Side-chain recognition between a minibinder and a restriction-modification S protein

The target is the type I restriction modification enzyme protein S from Mycoplasma haematolamae.

Target sequence: MSKLVELGTILEIHRGKMPLNFSSEPKAGYFPYLDVEWMRTGRIRRYCDSLKGVVCDVGDILIVDRGSVGLVGKAIQGVIGSTLVRLSSEHLIRDFLYYFLLDKEHLLKSKGKSAMIPQIDWNFLKSLQIPLPSLDEQQKLVEPLVLLDAEGGASSAFKNSADFIKKQSSRKLLKAS

Starting binder: MDEEELKKDIKKNMAKILTNFAEKGLDSDDFQKIAKAFIKLIDKGNLKQAQKLAKIFAKEFLK

A model of the two together, with the target as the first chain:
Amino acid sequence: MSKLVELGTILEIHRGKMPLNFSSEPKAGYFPYLDVEWMRTGRIRRYCDSLKGVVCDVGDILIVDRGSVGLVGKAIQGVIGSTLVRLSSEHLIRDFLYYFLLDKEHLLKSKGKSAMIPQIDWNFLKSLQIPLPSLDEQQKLVEPLVLLDAEGGASSAFKNSADFIKKQSSRKLLKAS
Amino acid sequence: MDEEELKKDIKKNMAKILTNFAEKGLDSDDFQKIAKAFIKLIDKGNLKQAQKLAKIFAKEFLK
């Protein structure tokens, strides 16, 4: 018997903001710009400063607010723009939140449709009932799926993120920052 | 359906099974056994079989 809680009561929501400065190439002090294209394909098209944007660490949970509504992914170190949202909770293992939202993706997409610009119905998302087992139980549940994602090479987003990390490690510019 | 679409579909169905285990308070050790069986099928290249089984298990929790 698991306690169900309203997601909005435990969820932290950090909406992305448009960064000030962009570069088409990696640059010291700049981060991958994570947008809807990155969420769909994992390709990094631009790099940006972090002066105004919302910074993400590896494994942070991202969801598309506008465009490909309800698409959920796991971040790399980067900055998110205004169409993406970072979600977290002190009551949830990040991967547990990820798989819960993945299960709800079709509902979120359905509720977010419009004639012009699809976007998340945040009242609906906040109203979702999420089971809240202990953090240990959450970790046990997610562990085999996290391993499955790692073995299968994960989505294109994950593979392209690994390429970025390799490029950063091989460039002397990282040491000069 | 290509391999990447099959893997995505399997992952979505496994997320549904995971969510239902959490909702019903089912034993996480049993979920791990189920997930490991799917991993074995995927490792052997039986993606279509894994997809079919994942759909079957996911539907059982909708009843």
């Amino acid at each position: 018997m698991s306690k169900l809680v309203e997601l909005g009561t435990i969820l932290e929501i950090h909406r992305g903001k448009m960064p000030l400065n962009f570069s088409s190439e990696p640059k010291a002090g700049y981060f991958p710009y994570l947008d809807v294209e990155w969420m769909r394909t994992g390709r990094i098209r631009r790099y940006c400063d972090s002066l105004k944007g919302v910074v993400c660490d590896v494994g942070d949970i991202l969801i598309v607010d506008r465009g490909s509504v309800g698409l959920v992914g796991k971040a790399i170190q980067g900055v998110i723009g205004s169409t993406l949202v970072r979600l977290s909770s002190e009551h949830l293992i990040r991967d547990f939140l990820y798989y819960f939202l993945l299960d709800k993706e079709h509902l979120l997409k359905s509720k977010g449709k419009s004639a012009m610009i699809p976007q998340i119905d945040w009242n609906f998302l906040k109203s979702l009932q999420i089971p809240l087992p202990s953090l240990d139980e959450q970790q046990k549940l997610v562990e085999p799926l996290v391993l499955l994602d790692a073995e299968g090479g994960a989505s294109s987003a994950f593979k392209n993120s690994a390429d970025f990390i390799k490029k950063q490690s091989s460039r002397k510019l990282l040491k000069a920052s | 359906m290509d391999e990447e679409e099959l893997k995505k579909d399997i992952k979505k169905n496994m997320a549904k099974i995971l969510t239902n285990f959490a909702e019903k308070g089912l034993d996480s050790d049993d979920f791990q056994k189920i997930a490991k069986a799917f991993i074995k099928l995927i490792d052997k290249g039986n993606l279509k079989q894994a997809q079919k089984l994942a759909k079957i298990f996911a539907k059982e929790f909708l009843k």

All structures and binding effects described here are computed predictions, and none is an experimental measurement.

The first candidate changes binder lysine 7 to isoleucine, lysine 12 to arginine and alanine 15 to serine. Predicted affinity falls. On the binder's first helix, Lys12 lies against target Leu102 and forms a salt bridge with Glu105, whereas arginine only grazes target His106. Ser15 keeps alanine's contacts, and position 7 makes no steady contact either way. The starting design remains the current lead.

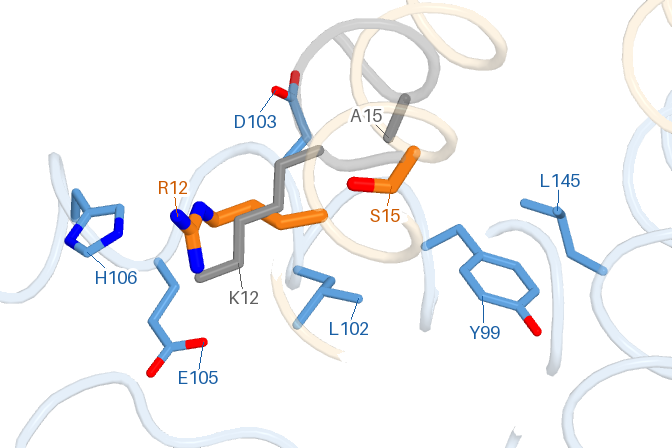
Binder alanine 15 to serine and lysine 12 to arginine near target Tyr99, Leu102, Glu105 and His106, with old side chains gray, new ones orange and target residues blue. The close-ups each come from a single predicted structure, whose polar contacts are dashed; some don't hold up in repeat predictions, and the text doesn't count them.

Lysine 12 to arginine and alanine 15 to serine are next combined with serine 28 to proline. Predicted affinity is essentially unchanged, and the lead stands. Arg12 again lacks the salt bridge, but on the second helix Pro28 extends serine's contact with target Leu141 to Glu137 and Lys140. Gain and loss may cancel.

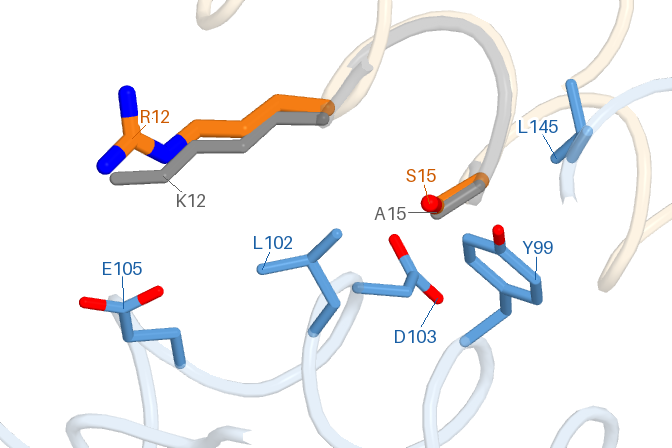
Alanine 15 to serine and lysine 12 to arginine beside target Tyr99, Leu102, Asp103 and Glu105.

A candidate with alanine 15 to methionine, alanine 22 to glycine and isoleucine 39 to leucine is strongly disfavored by the calculation. Glycine gives up alanine's contacts with target Phe96 and Pro131 and its backbone hydrogen bond to Ser2. Met15 reaches more target residues and Leu39 changes partners, but the binder shifts and its Lys11 loses a hydrogen bond to target Tyr98. Methionine may be too bulky here.

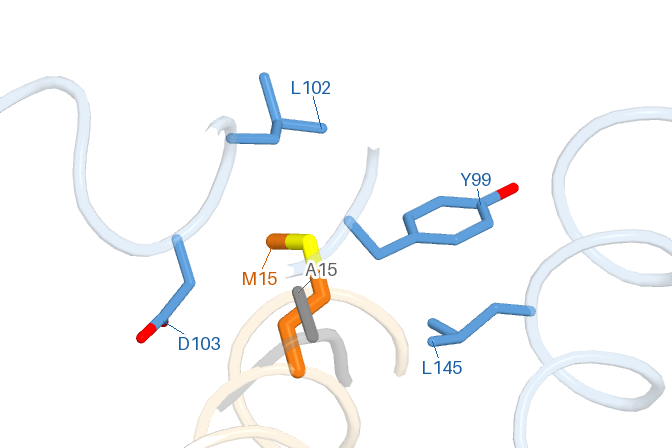
Alanine 15 to methionine among target Tyr99, Leu102, Asp103 and Leu145.

With lysine 16 to histidine, glutamate 23 to isoleucine and isoleucine 39 to valine, the binder is predicted to bind more tightly. His16 replaces a salt bridge to target Asp103 with a hydrogen bond. Ile23 offers target Pro131 a nonpolar neighbor and gains a backbone-to-backbone hydrogen bond with Ser2, plausibly securing the end of the first helix. Val39 leaves target Pro144 but keeps Leu148. All three mutations enter the current lead.

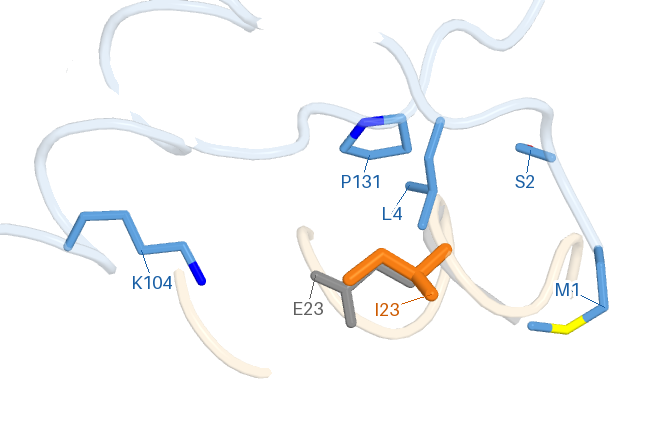
Glutamate 23 to isoleucine near target Ser2, Leu4 and Pro131.

The next candidate carries lysine 11 to phenylalanine, alanine 15 to valine, alanine 35 to glutamate and isoleucine 42 to valine. It comes out far behind in the prediction. No reliable binding arrangement emerges, so only the old contacts offer clues. Phenylalanine cannot reproduce lysine's hydrogen bond to target Tyr98 or its salt bridge with Asp149, and glutamate puts a charge where alanine meets the nonpolar target Pro144.

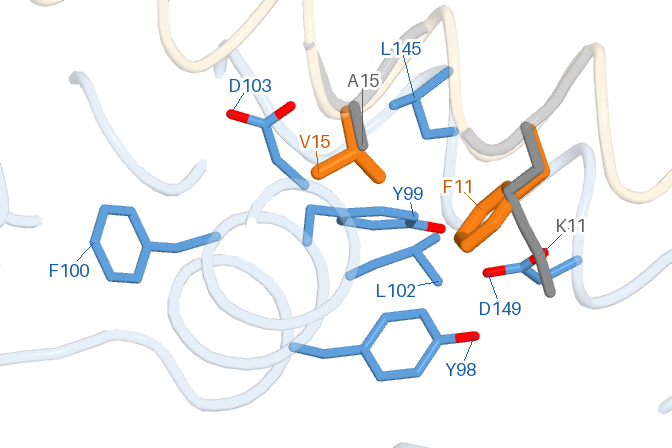
Lysine 11 to phenylalanine and alanine 15 to valine, laid onto the earlier pose near target Tyr98, Tyr99, Leu102 and Asp149.

Changing lysine 7 to leucine, histidine 16 to tyrosine, isoleucine 23 to leucine and phenylalanine 31 to tyrosine makes predicted affinity fall sharply. Position 7 stays out of steady contact. Tyr16 loses the hydrogen bond to target Asp103, and Leu23 the backbone bond to Ser2. Phe31 spans target Leu141, Pro144 and Leu145, but tyrosine keeps only Leu141, perhaps because its hydroxyl suits this oily patch poorly.

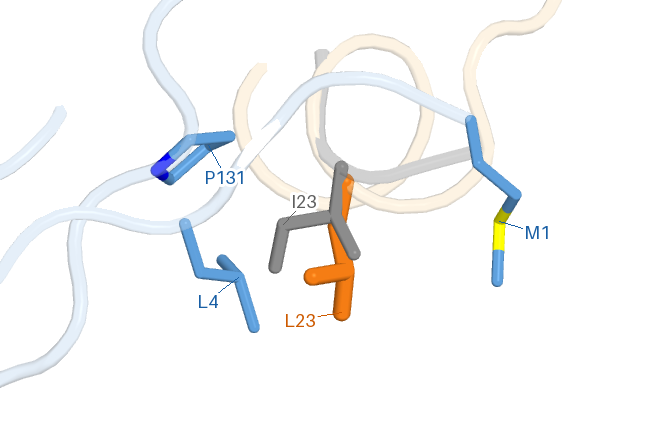
Isoleucine 23 to leucine beside target Met1, Leu4 and Pro131.

Lysine 7 to phenylalanine, alanine 22 to arginine and aspartate 43 to lysine give a candidate far inferior by the score. Some changes look attractive: Phe7 reaches target Gly152, Lys43 removes a like-charge pairing with Glu151, and Arg22 forms a salt bridge with Glu137. However, Arg22 abandons target Phe96 and Pro131, the binder moves, and its Leu18 loses target Phe96 and Val142. The new salt bridge apparently cannot repay the lost nonpolar fit.

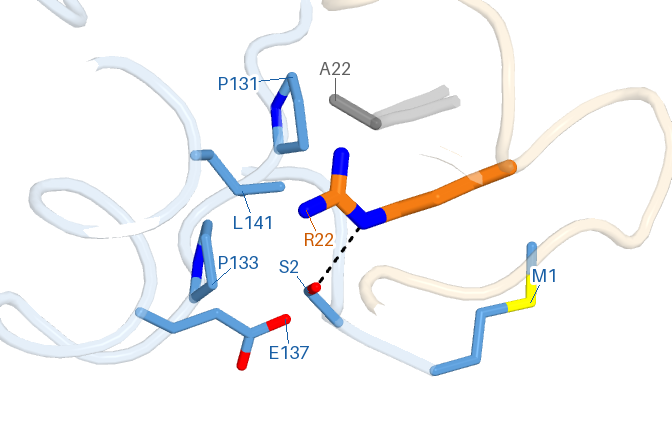
Alanine 22 to arginine near target Ser2, Pro131 and Glu137, with the old binder laid onto the new pose.

Another candidate combines methionine 14 to leucine, alanine 15 to serine, leucine 18 to methionine and isoleucine 42 to valine. Predicted affinity rises. In a shifted pose, Met18 keeps target Phe96, Tyr99 and Leu141 and trades Val142 for Leu145; its flexible chain may adapt well to this hydrophobic cluster. Leu14 and Val42 retain target Leu145 and Leu148, respectively, while Ser15 lets go of Leu102. No single mutation can be credited, and all four are carried forward.

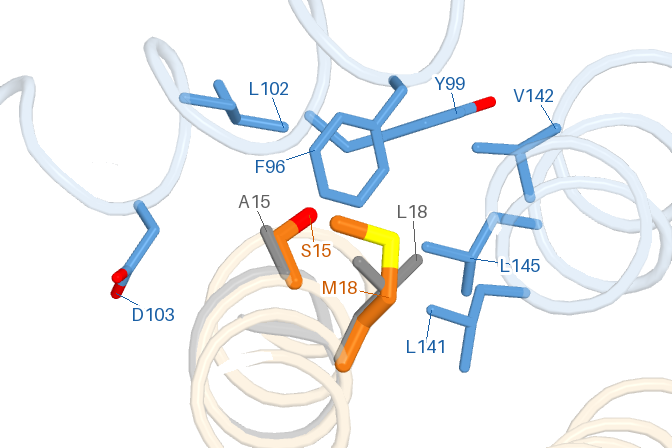
Leucine 18 to methionine and alanine 15 to serine among target Phe96, Tyr99, Leu141 and Leu145, with the old binder laid onto the new pose.

Serine 28 to proline, aspartate 43 to arginine and leucine 62 to aspartate are together favored by the calculation. Arg43 forms a salt bridge with target Glu151, which aspartate only brushes past nearby residues to approach. Pro28 gives up serine's hydrogen bond to target Glu137 but rests against Glu137, Lys140 and Leu141, and proline often suits the start of a helix. Position 62, on the third helix, has no steady target contact. This becomes the current lead.

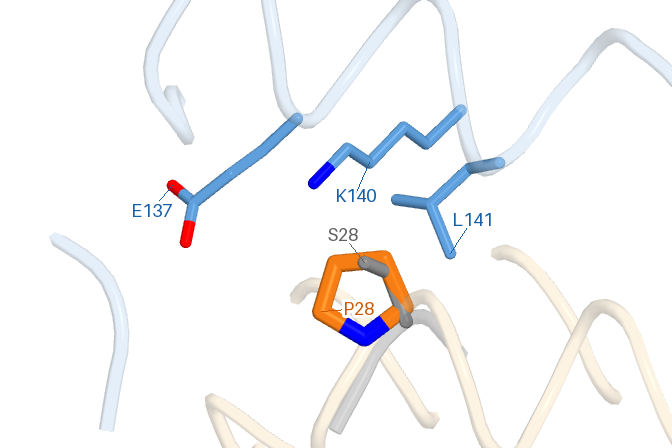
Serine 28 to proline against target Glu137, Lys140 and Leu141.

After alanine 22 to valine, isoleucine 23 to threonine and alanine 35 to lysine, the binder is predicted to bind much more weakly. The calculation finds no dependable placement for it. In the lead, Ala22 nestles against target Phe96, Pro131 and Pro133, and Ala35 against Pro144, so larger side chains may not fit. Threonine also offers target Pro131 less nonpolar surface than isoleucine.

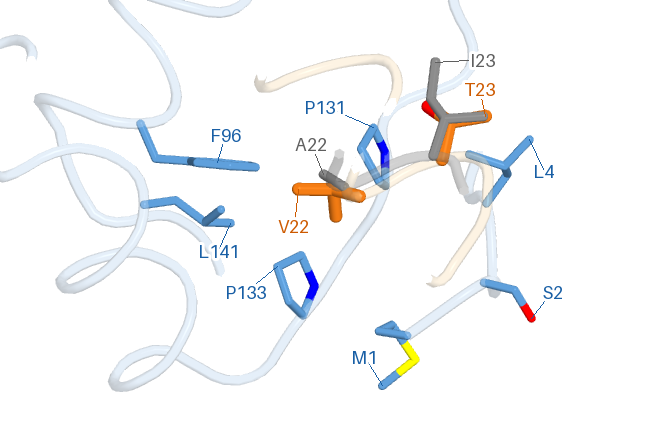
Alanine 22 to valine and isoleucine 23 to threonine near target Ser2, Phe96, Pro131 and Pro133.

A candidate bearing lysine 11 to tyrosine, histidine 16 to tyrosine and glutamine 32 to aspartate comes out far behind in the prediction. Tyr11 bonds to the backbone of target Leu148 but forfeits lysine's links to Tyr98 and Asp149. Tyr16 again makes no hydrogen bond to target Asp103. Asp32, shorter than glutamine and negatively charged, loses the hydrogen bonds to target Glu143 and the Lys140 backbone.

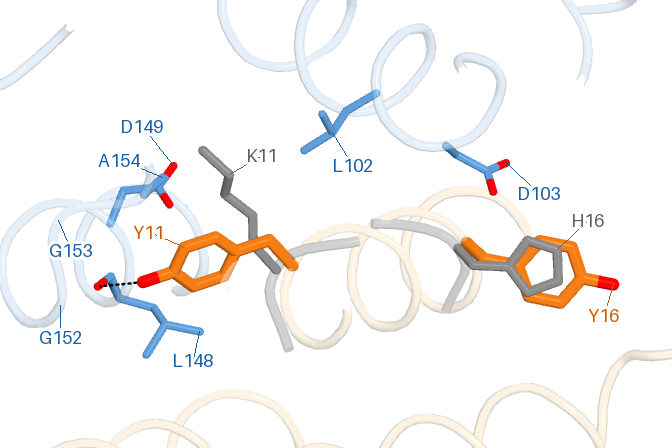
Lysine 11 to tyrosine and histidine 16 to tyrosine near target Leu102, Asp103, Leu148 and Asp149.

With lysine 12 to isoleucine, alanine 22 to phenylalanine and glycine 25 to glutamine, predicted affinity falls steeply. Ile12 keeps target Leu102 but cannot pair with Glu105. Phe22 loses target Phe96, while Gln25, in the adjoining loop, touches Met1. The binder shifts, separating its Met18 from target Tyr99 and its Thr19 from Phe100, as though the large ring pries the helix away.

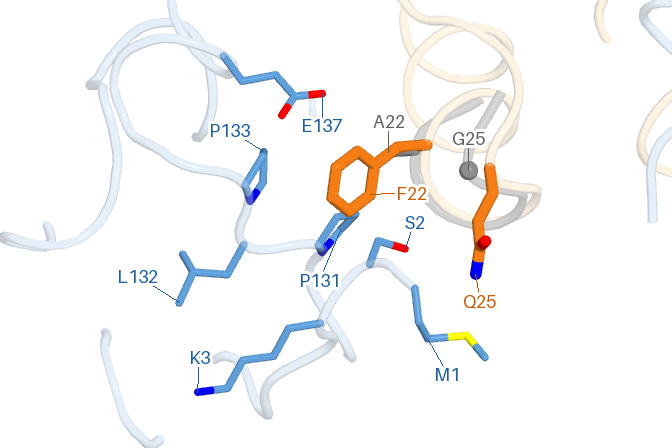
Alanine 22 to phenylalanine and glycine 25 to glutamine near target Met1, Ser2, Pro131 and Pro133, with the old binder laid onto the new pose.

The combination of isoleucine 10 to leucine, methionine 18 to leucine and proline 28 to glutamine is inferior by the score. Leu10 meets target Leu148 more fully, Leu18 adds Val142 to methionine's partners, and Gln28 keeps those of proline. The pose shifts, and binder Lys7 and Ala22 lose target Gly152 and Pro133, respectively, but the contacts do not clearly explain the result.

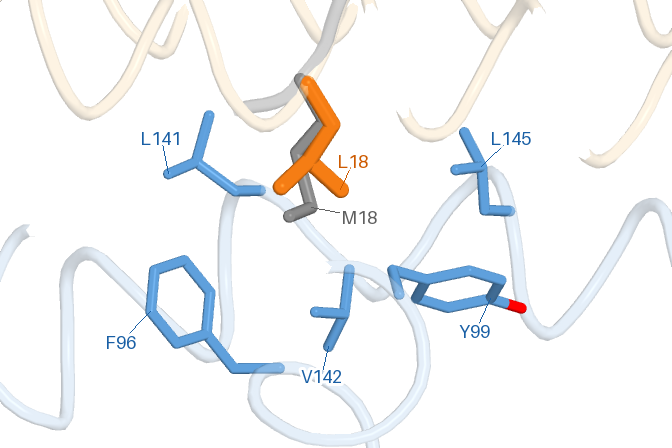
Methionine 18 to leucine among target Phe96, Tyr99, Leu141, Val142 and Leu145, with the old binder laid onto the new pose.

Lysine 12 to arginine, methionine 18 to glutamine, glycine 25 to valine and alanine 35 to leucine are heavily disfavored by the calculation. Gln18 loses target Phe96 and Tyr99, as might be expected of a polar amide in a hydrophobic cluster. Arg12 turns from target Glu105 to His106. Val25 and Leu35 add contacts, but the binder moves and its Ala22 loses the backbone bond to target Ser2.

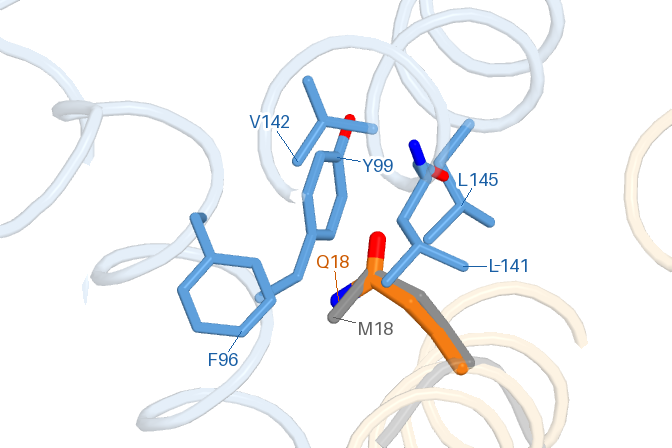
Methionine 18 to glutamine near target Phe96, Tyr99, Leu141 and Leu145, with the old binder laid onto the new pose.

Changing lysine 7 to isoleucine, arginine 43 to serine and lysine 44 to asparagine leaves predicted affinity about level, and the lead is kept. Ile7 still touches target Gly152 without lysine's hydrogen bond, Ser43 loses the salt bridge to Glu151, and position 44 has no steady contact. These peripheral polar links may therefore contribute little.

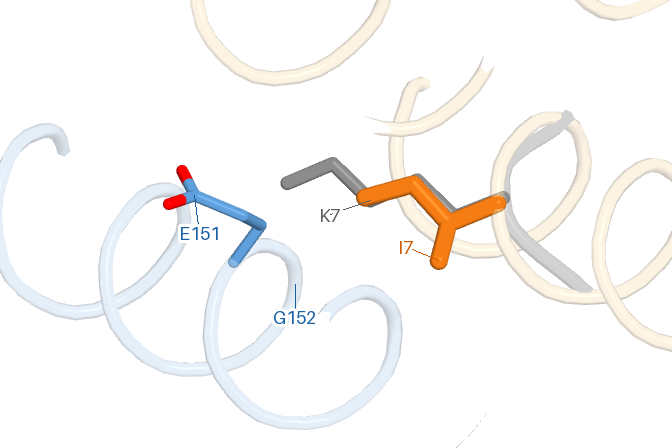
Lysine 7 to isoleucine beside target Glu151 and Gly152.

A candidate with alanine 22 to asparagine, alanine 35 to asparagine and arginine 43 to methionine is predicted to bind far more weakly. Asn22 hydrogen-bonds to target Ser2 but leaves Phe96, Pro131 and Pro133. Asn35 bonds to the backbone of target Lys140 and Leu141, and Met43 loses Glu151. As the pose shifts, binder Lys11 loses its bond to target Tyr98. The added hydrogen bonds seem to come at the expense of overall fit.

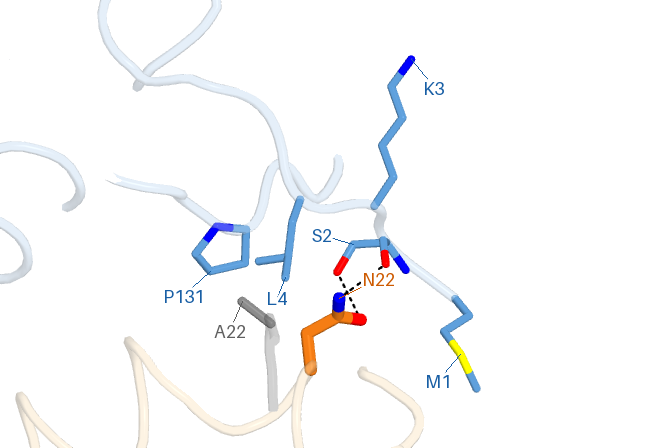
Alanine 22 to asparagine near target Ser2, Leu4 and Pro131, with the old binder laid onto the new pose.

The best design is thus the lead completed by Pro28, Arg43 and Asp62. It retains Leu14, Ser15, His16, Met18, Ile23, Val39 and Val42 from earlier leads and comes out far ahead of the start in the prediction, with a confidently modelled interface.

Final binder: MDEEELKKDIKKNLSHIMTNFAIKGLDPDDFQKIAKAFVKLVRKGNLKQAQKLAKIFAKEFDK

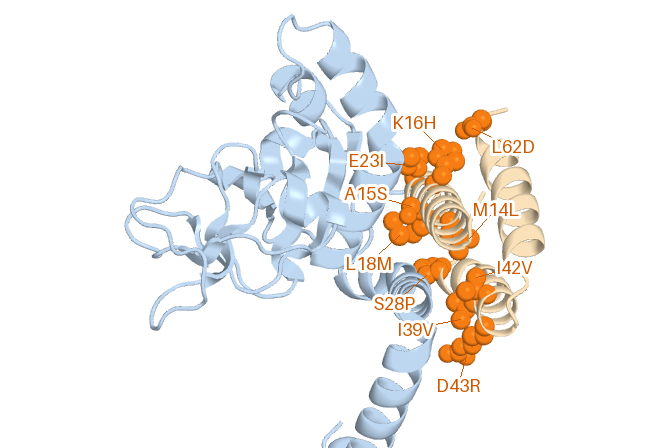
The final complex, with the target pale blue, the binder pale orange and side chains that differ from the start as orange spheres.

Because mutations always come in groups, each preference is an inference. The predictions favor a nonpolar center across two binder helices: methionine or leucine at 18 against target Phe96, Tyr99, Leu141 and Leu145, with methionine in the best design; phenylalanine at 31 over Leu141, Pro144 and Leu145; and aliphatic residues at 14, 39 and 42 along Leu145 and Leu148. They favor alanine at binder positions 22 and 35, facing target prolines, since every candidate replacing either falls far behind. Alanine or serine suits position 15, isoleucine 23 and proline 28.

Around this center, the predictions favor binder Lys11 for target Tyr98 and Asp149, Lys12 for Glu105, His16 for Asp103, and Gln32 for Glu143 and the Lys140 backbone. Binder positions 7 and 43 appear more forgiving. The calculation disfavors candidates with aromatics at 11, tyrosine at 16 or 31, a polar residue at 18, or bulk at 15, 22 and 35, even when those side chains make new contacts.